# Reading a nanobody interface on a MarR-type protein, substitution by substitution

The target is an HTH marR-type domain-containing protein from an unclassified Planctomycetota bacterium, possibly just one domain of it. The binder is a 126-residue nanobody. All structures and outcomes here are computational predictions, and none comes from an assay.

Target sequence: MSREETIRQLARQVFELTKRTWFHSQREKFKGGYDLSESEFLALDALEPVPSLSVGELRRHVGVLPAQMSRVLKALEQRYDEKLVLCSINPKDKRKVDVSITPRGRRAVDAYRKAKIAASMRALGSLSSTDLANLSAILRKVGPALDKGPPGTDA

Starting nanobody: QVQLVESGGGLVQAGGSLRLSCAASGRTDDVKWYGWFRQAPGKEREIVGAIASSGSHTYYADSVRGRVTISRDYAQNTVYLQMNSLKPEDTAVYYCAATERPISPRGGTAEEYDYWGQGTQVTVSS

Co-folded model of the target and the binder:
């Protein structure tokens, strides 16, 4: 089998594995009790490591239009049994709104992350220590190649 | 408690590249940021760049922007600093640091980081 054919087969297998883990992760998400949308998760994920972000800053991390960002924030404030975020007027610029994550919001993003990897953890849990070490080494080689863009894109 | 061990330092010619690694162990689930700092002789320790544990934020100091990349290997709990187009001015001891606190999206200051590695020497010859 040619090198090119082998690479093509492996790429297809990785794609199919990704699809399968995604479907199983959706089932684990429901077990965690949170039904966060992807945009809601991305918002909480961006807020979790910082004291706050302005709505404009947060929108750039989530990658959505202003109207969609407003809907995401309204949902995070109102749709769950406790607020997942708090919005407040920026003290240095009263035209800006700052957003911070709440303790409930931190629990929600943690549950979402756990659900996302649960299916993979079960699948990988069947591997020997040797296979895990080999897979880890391979992923370290492949991962950086995926992160590289065209020259000059990382400025 | 978090332990950090740097590796990958050494001597390199100007214009060359070097990848530093920081292996993190211990109670790393609570870490919110990993940072790379450097300290040249007679200078204060300065941030080179930082990455939020989730990967949601990255920061690079202006002096190195465009020449460095921070990345994580979540499976090995390792933080990398890839440095390219190295200059003699990049000569310093490089430190990996971690904090459990939320900090500014610009990676914070050294005083905000609670855990530190021993450092690894990078020397760039002209």
């Amino acid at each position: 089998m040619s090198r090119e054919e082998t690479i093509r087969q492996l790429a297809r297998q990785v794609f199919e594995l990704t699809k399968r883990t995604w479907f199983h992760s959706q089932r684990e998400k429901f077990k965690g009790g949170y039904d966060l949308s992807e945009s809601e998760f991305l918002a909480l994920d961006a807020l979790e490591p910082v004291p706050s972000l302005s709505v404009g800053e947060l929108r750039r991390h989530v990658g959505v239009l202003p109207a969609q960002m407003s809907r995401v924030l309204k949902a995070l404030e109102q749709r769950y049994d406790e607020k997942l975020v708090l919005c407040s007027i920026n003290p240095k610029d009263k035209r800006k709104v700052d957003v911070s994550i709440t303790p409930r919001g931190r629990r929600a993003v943690d549950a979402y992350r756990k659900a996302k990897i649960a299916a993979s953890m079960r699948a990988l849990g069947s591997l020997s220590s040797t296979d895990l070490a080999n897979l880890s080494a391979i992923l370290r080689k492949v991962g950086p190649a995926l992160d590289k863009g065209p020259p000059g894109t990382d400025a | 408690q978090v332990q950090l061990v740097e590796s990958g330092g050494g001597l390199v010619q100007a214009g060359g590249s070097l990848r530093l690694s920081c292996a993190a162990s211990g109670r790393t689930d609570d870490v919110k940021w990993y940072g790379w700092f450097r300290q040249a002789p007679g200078k204060e320790r300065e941030i080179v760049g930082a990455i939020a544990s989730s990967g949601s934020h990255t920061y690079y100091a202006d002096s190195v922007r465009g020449r460095v990349t921070i990345s994580r290997d979540y499976a090995q709990n390792t933080v990398y600093l890839q440095m390219n187009s190295l200059k003699p001015e990049d000569t310093a001891v490089y430190y990996c640091a971690a904090t459990e606190r939320p900090i500014s999206p610009r990676g914070g200051t050294a005083e905000e980081y609670d855990y530190w590695g021993q450092g690894t020497q990078v020397t760039v010859s002209s």

Numbering runs sequentially along each chain, without an antibody scheme.

The starting design gathers its CDRs around the target's P49-V50-P51 loop. From CDR1, K32 forms a salt bridge with target E48, while W33 lies against P49 and hydrogen bonds to its backbone. In CDR2, S54, S56 and H57 reach the helical target residues D45, A46 and H61. CDR3 runs along the loop, and framework residues D73 and Q76 rest against target R140.

Each candidate is built on the baseline, the best design so far, and compared with it.

## 1. A52->R + S104->R

This pair, in CDR2 and CDR3, is predicted to impair binding. Binder A52 sits against target P49, while S104 only grazes V50 and P51. The variant cannot be placed reliably, so its new contacts are unknown. A long, charged arginine may crowd the space alanine fills, but neither substitution can be blamed individually.

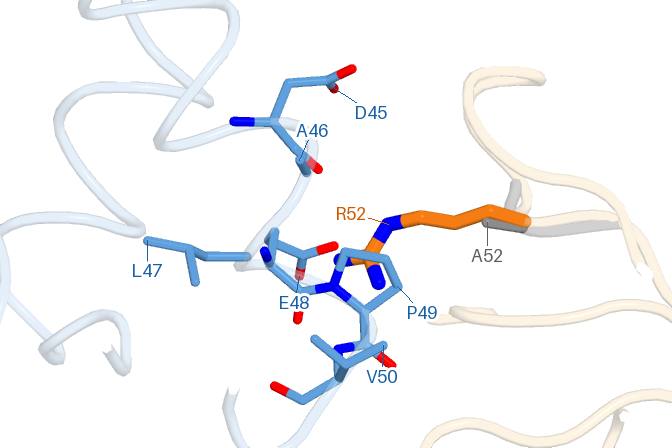
A52->R laid onto the earlier pose near target D45 to V50, with the old side chain gray, the new one orange and target residues blue. Here and below, any dashes link polar atoms that lie close in one sampled model; the discussion ignores those that don't recur across predictions.

## 2. P102->A

Predicted binding is essentially unchanged by P102->A. Both side chains at this CDR3 position touch target V50, which suggests that the proline ring offers little that a methyl group cannot. The baseline keeps proline.

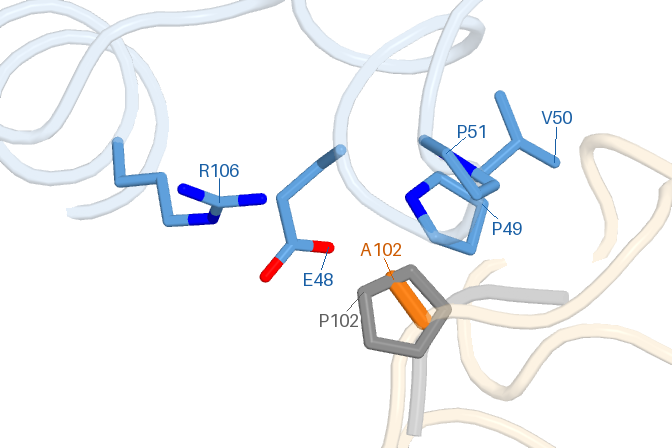
P102->A beside target E48, P49, V50, P51 and R106.

## 3. S56->D

Aspartate at this CDR2 position is predicted to impair binding. Binder S56 nestles against target D45 and hydrogen bonds to its backbone, while its own backbone bonds to H61. No trustworthy pose emerges for the variant. Repulsion between the new carboxylate and D45 is a plausible cause.

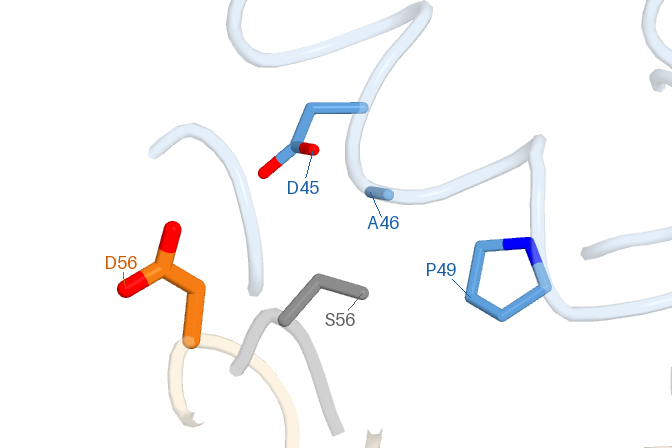
S56->D near target D45, A46 and P49.

## 4. I103->V

Shortening this CDR3 side chain is predicted to impair binding, and the variant's placement is uncertain. Binder I103 makes a backbone-to-backbone hydrogen bond with target P49. Valine could make the same bond, so the contacts do not explain the loss.

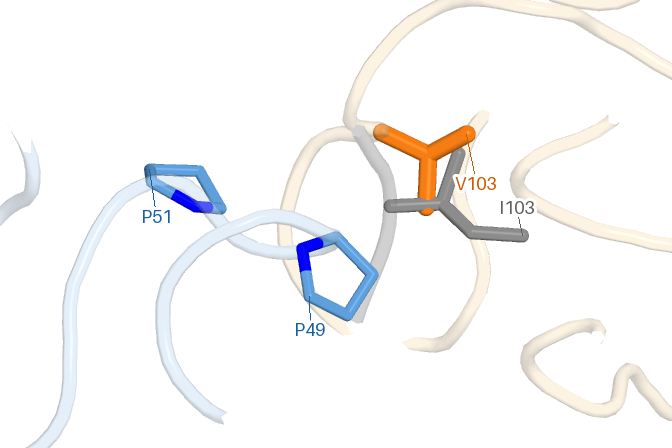
I103->V next to target P49 and P51.

## 5. P105->Y

With P105->Y in CDR3, the prediction is impaired binding. The binder's proline lies against target V50, and the tyrosine variant has no dependable pose. Tyrosine is larger and frees a backbone angle that proline fixes, so either fit or loop shape could suffer.

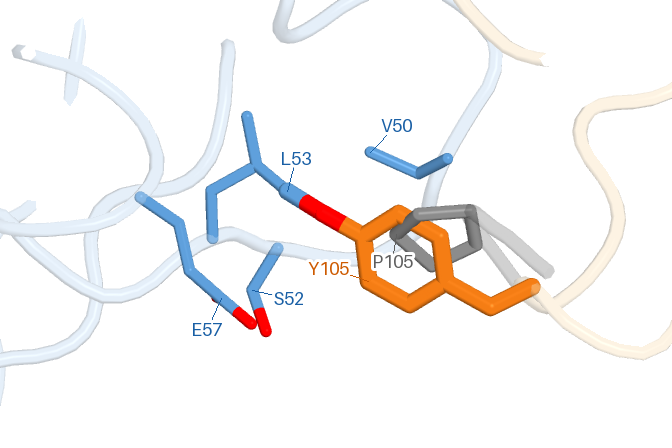
P105->Y among target V50, S52, L53 and E57.

## 6. I103->F

I103->F is predicted to impair binding. As with valine, the complex is too uncertain to show whether the backbone bond to target P49 survives. With both a smaller and a larger hydrophobic residue faring worse, isoleucine's particular shape may help support CDR3.

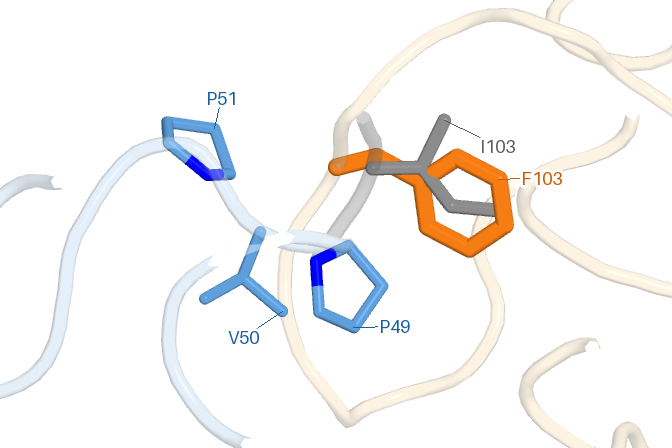
I103->F laid onto the earlier pose beside target P49, V50 and P51.

## 7. P102->R

Arginine at this CDR3 position is predicted to improve binding. Where proline only touches target V50, R102 lies along both P49 and V50 and hydrogen bonds to the backbone of E48 and V50. Arginine suits exposed loop carbonyls, having a long stem for packing and a tip rich in hydrogen bond donors. Alanine lacks that reach, which may explain its neutral result.

R102 does come close to the positive target R106, while binder K32 is no longer near it. P102->R joins the baseline.

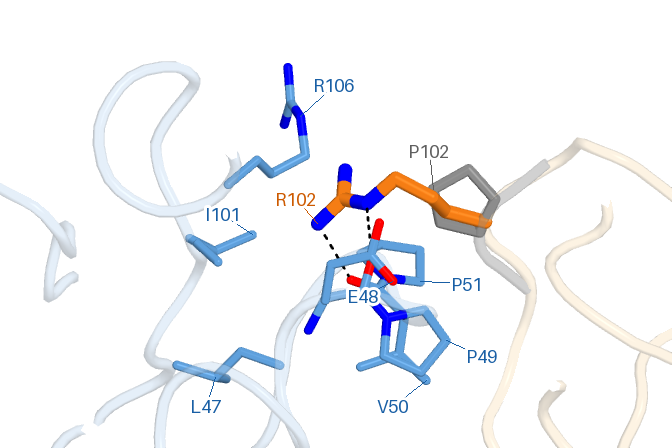
P102->R with target L47 to P51, I101 and R106.

## 8. H57->F

This CDR2 substitution is predicted to impair binding severely. Binder H57 sits among target P49, V50, L53 and H61, hydrogen bonding to H61 and the backbone of A46. The phenylalanine variant cannot be positioned with confidence. It keeps an aromatic ring but has no ring nitrogen, so the site probably needs a polar group as well as a flat surface.

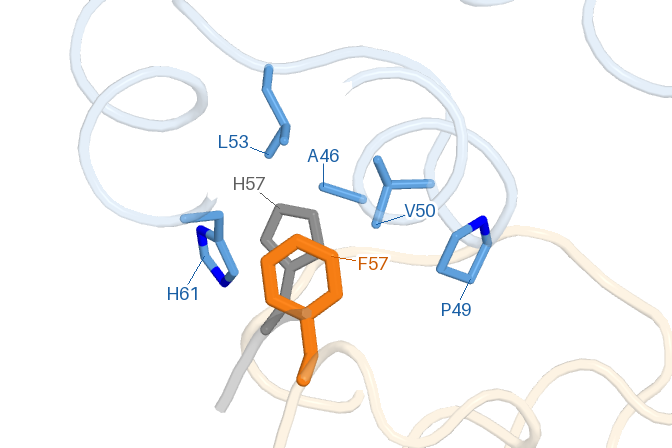
H57->F surrounded by target A46, P49, V50, L53 and H61.

## 9. K32->G

Removing this CDR1 side chain is predicted to impair binding sharply. Binder K32 forms a salt bridge with target E48, and the glycine variant has no reliable pose. Glycine gives up charge and bulk together and may loosen the loop, so this candidate cannot tell us which matters.

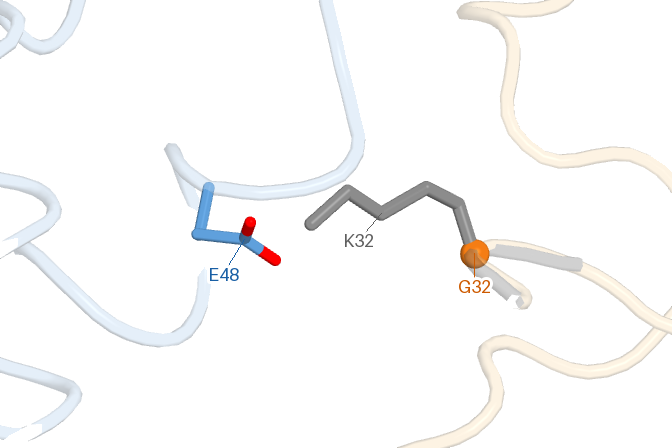
K32->G laid onto the earlier pose opposite target E48.

## 10. S104->F

A phenylalanine here in CDR3 is predicted to impair binding. Serine only brushes target V50 and P51, whereas F104 settles against P51. An aromatic ring on a proline is often favorable, so the contacts leave this result unexplained. An added contact does not guarantee a better design.

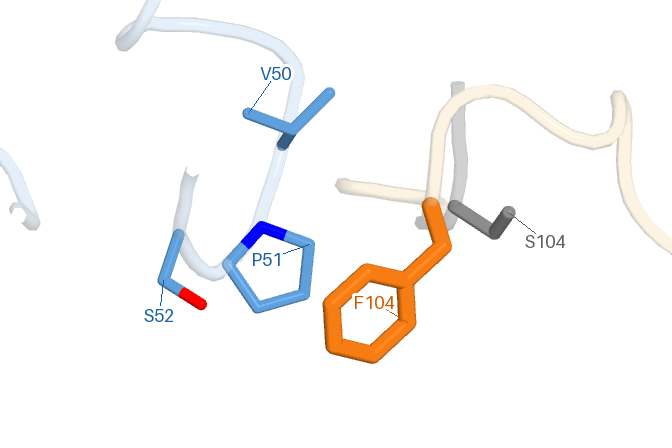
S104->F near target V50, P51 and S52.

## 11. S54->H

The prediction for S54->H in CDR2 is improved binding. In the current baseline, serine makes only marginal contact with target D45 and R113. Histidine reaches R113, resting against it and forming a hydrogen bond. A neutral imidazole can both accept a bond from arginine and lie against it, which probably helps here. Binder S56 also regains its bond to the D45 backbone. H54 is carried forward.

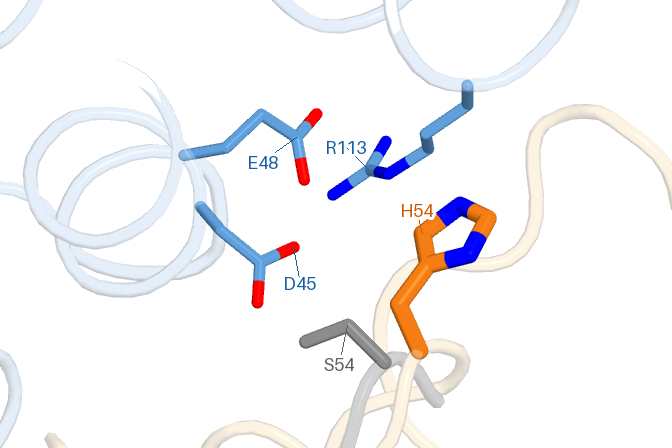
S54->H with target D45, E48 and R113.

## 12. K32->R + H57->W

Together, these CDR1 and CDR2 substitutions are predicted to improve binding. R32 preserves lysine's packing and salt bridge with target E48, though it approaches the like-charged R106. In this baseline, H57 touches target V50 and H61 and hydrogen bonds to H61. W57 instead lies against L53 and H61 and bonds to the A46 backbone. Tryptophan, like histidine and unlike phenylalanine, has a ring NH to donate.

The neighboring CDR2 contacts shift too: binder G55 gains backbone hydrogen bonds to D45 and H61, while S56 loses its contacts with them. Neither substitution is tested alone, so the credit belongs to the pair, and both enter the baseline.

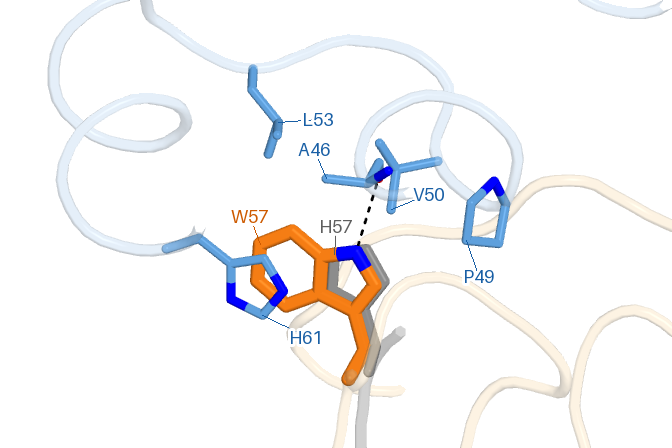
H57->W among target A46, P49, V50, L53 and H61.

## 13. I103->L + S104->P

Changing these adjacent CDR3 residues is predicted to impair binding. L103 retains the backbone bond to target P49, and P104, like serine, hardly engages the target. Elsewhere, binder W57 gains contact with V50, but G55 loses its bonds to D45 and H61. A reshaped CDR3 may shift how CDR2 sits, though the two substitutions cannot be separated.

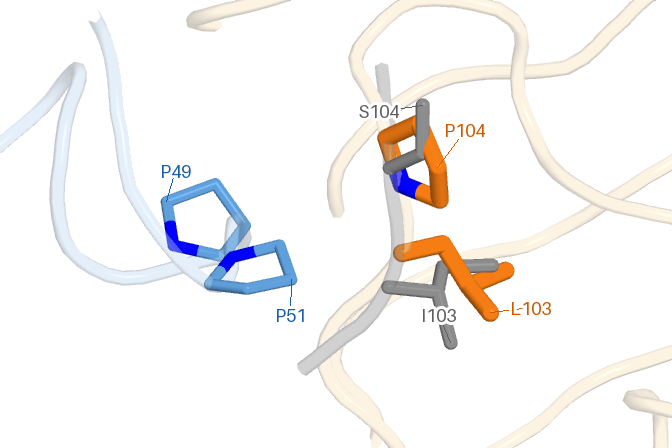
I103->L + S104->P beside target P49 and P51.

## 14. P105->G

Glycine at this CDR3 position is predicted to impair binding. Proline's contact with target V50 all but disappears, binder R102 leaves P51, and G55 loses its bonds to D45 and H61. In exchange, S56 bonds to H61 and W57 touches P49, while framework R19 comes close to the like-charged target R140. Since tyrosine also fares worse, proline probably contributes both a compact contact and a stiff loop.

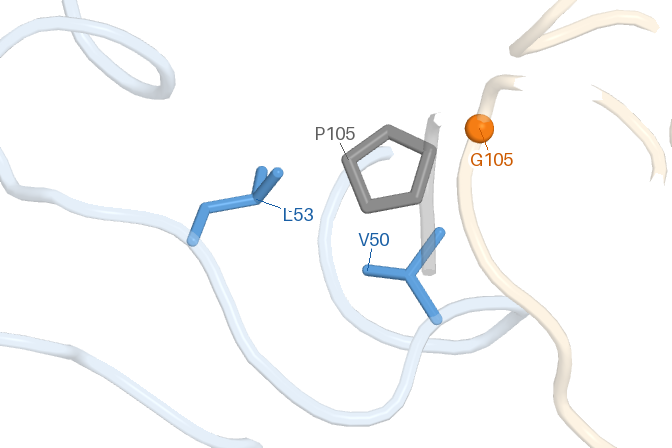
P105->G near target V50 and L53.

## 15. R32->Y

R32->Y leaves predicted binding about where it is. Tyrosine in CDR1 gives up the salt bridge to target E48 but lies against E48 and P49, with no positive charge near R106. Binder R102 loses its contact with P51. Taken with the glycine result, this suggests that a substantial side chain matters more here than the charge itself. The baseline keeps arginine.

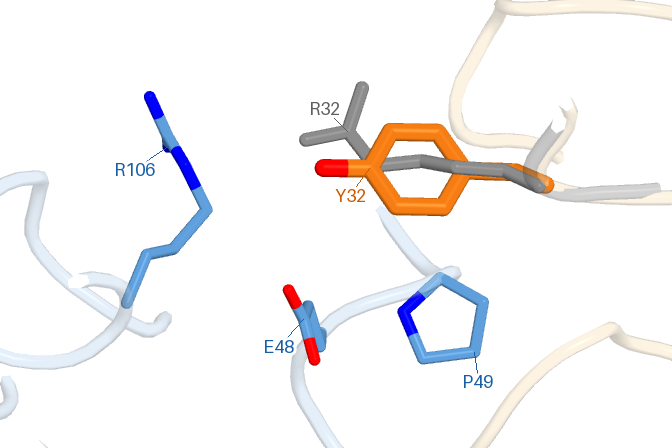
R32->Y beside target E48, P49 and R106.

## The final design and what the target wants

The best design is candidate 12, carrying K32->R + S54->H + H57->W + P102->R. It is predicted to bind far better than the starting nanobody, with moderate confidence in the modelled interface.

Final nanobody: QVQLVESGGGLVQAGGSLRLSCAASGRTDDVRWYGWFRQAPGKEREIVGAIASHGSWTYYADSVRGRVTISRDYAQNTVYLQMNSLKPEDTAVYYCAATERRISPRGGTAEEYDYWGQGTQVTVSS

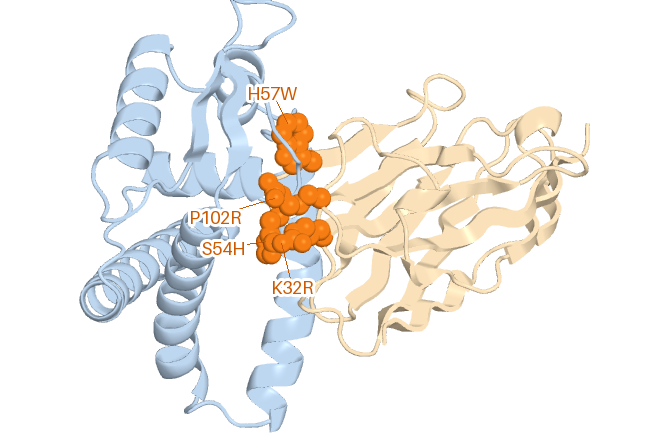
The whole final complex, with the target pale blue, the binder pale orange and side chains that differ from the start as orange spheres.

The predictions favor a binder that closely surrounds the target's P49-V50-P51 loop. Binder W33 and A52 cover P49, I103 bonds to its backbone, and P105 meets V50, although W33 is never varied and A52 never alone. Position 102 does best with arginine extending along the loop.

Around that core, the predictions favor a large side chain at binder position 32 against target E48, with arginine and tyrosine comparable. At 57 they favor an aromatic ring with an NH, near target A46, L53 and H61, and at 54 a histidine reaching R113. The hydrogen bonds first seen for H54 and R102 are absent from the final model, so their packing is the more consistent feature.

The predictions argue against glycine at binder position 32, phenylalanine at 57 and aspartate at 56 beside target D45. They also favor leaving I103, S104 and P105 as they are, since every candidate altering that stretch is predicted to impair binding.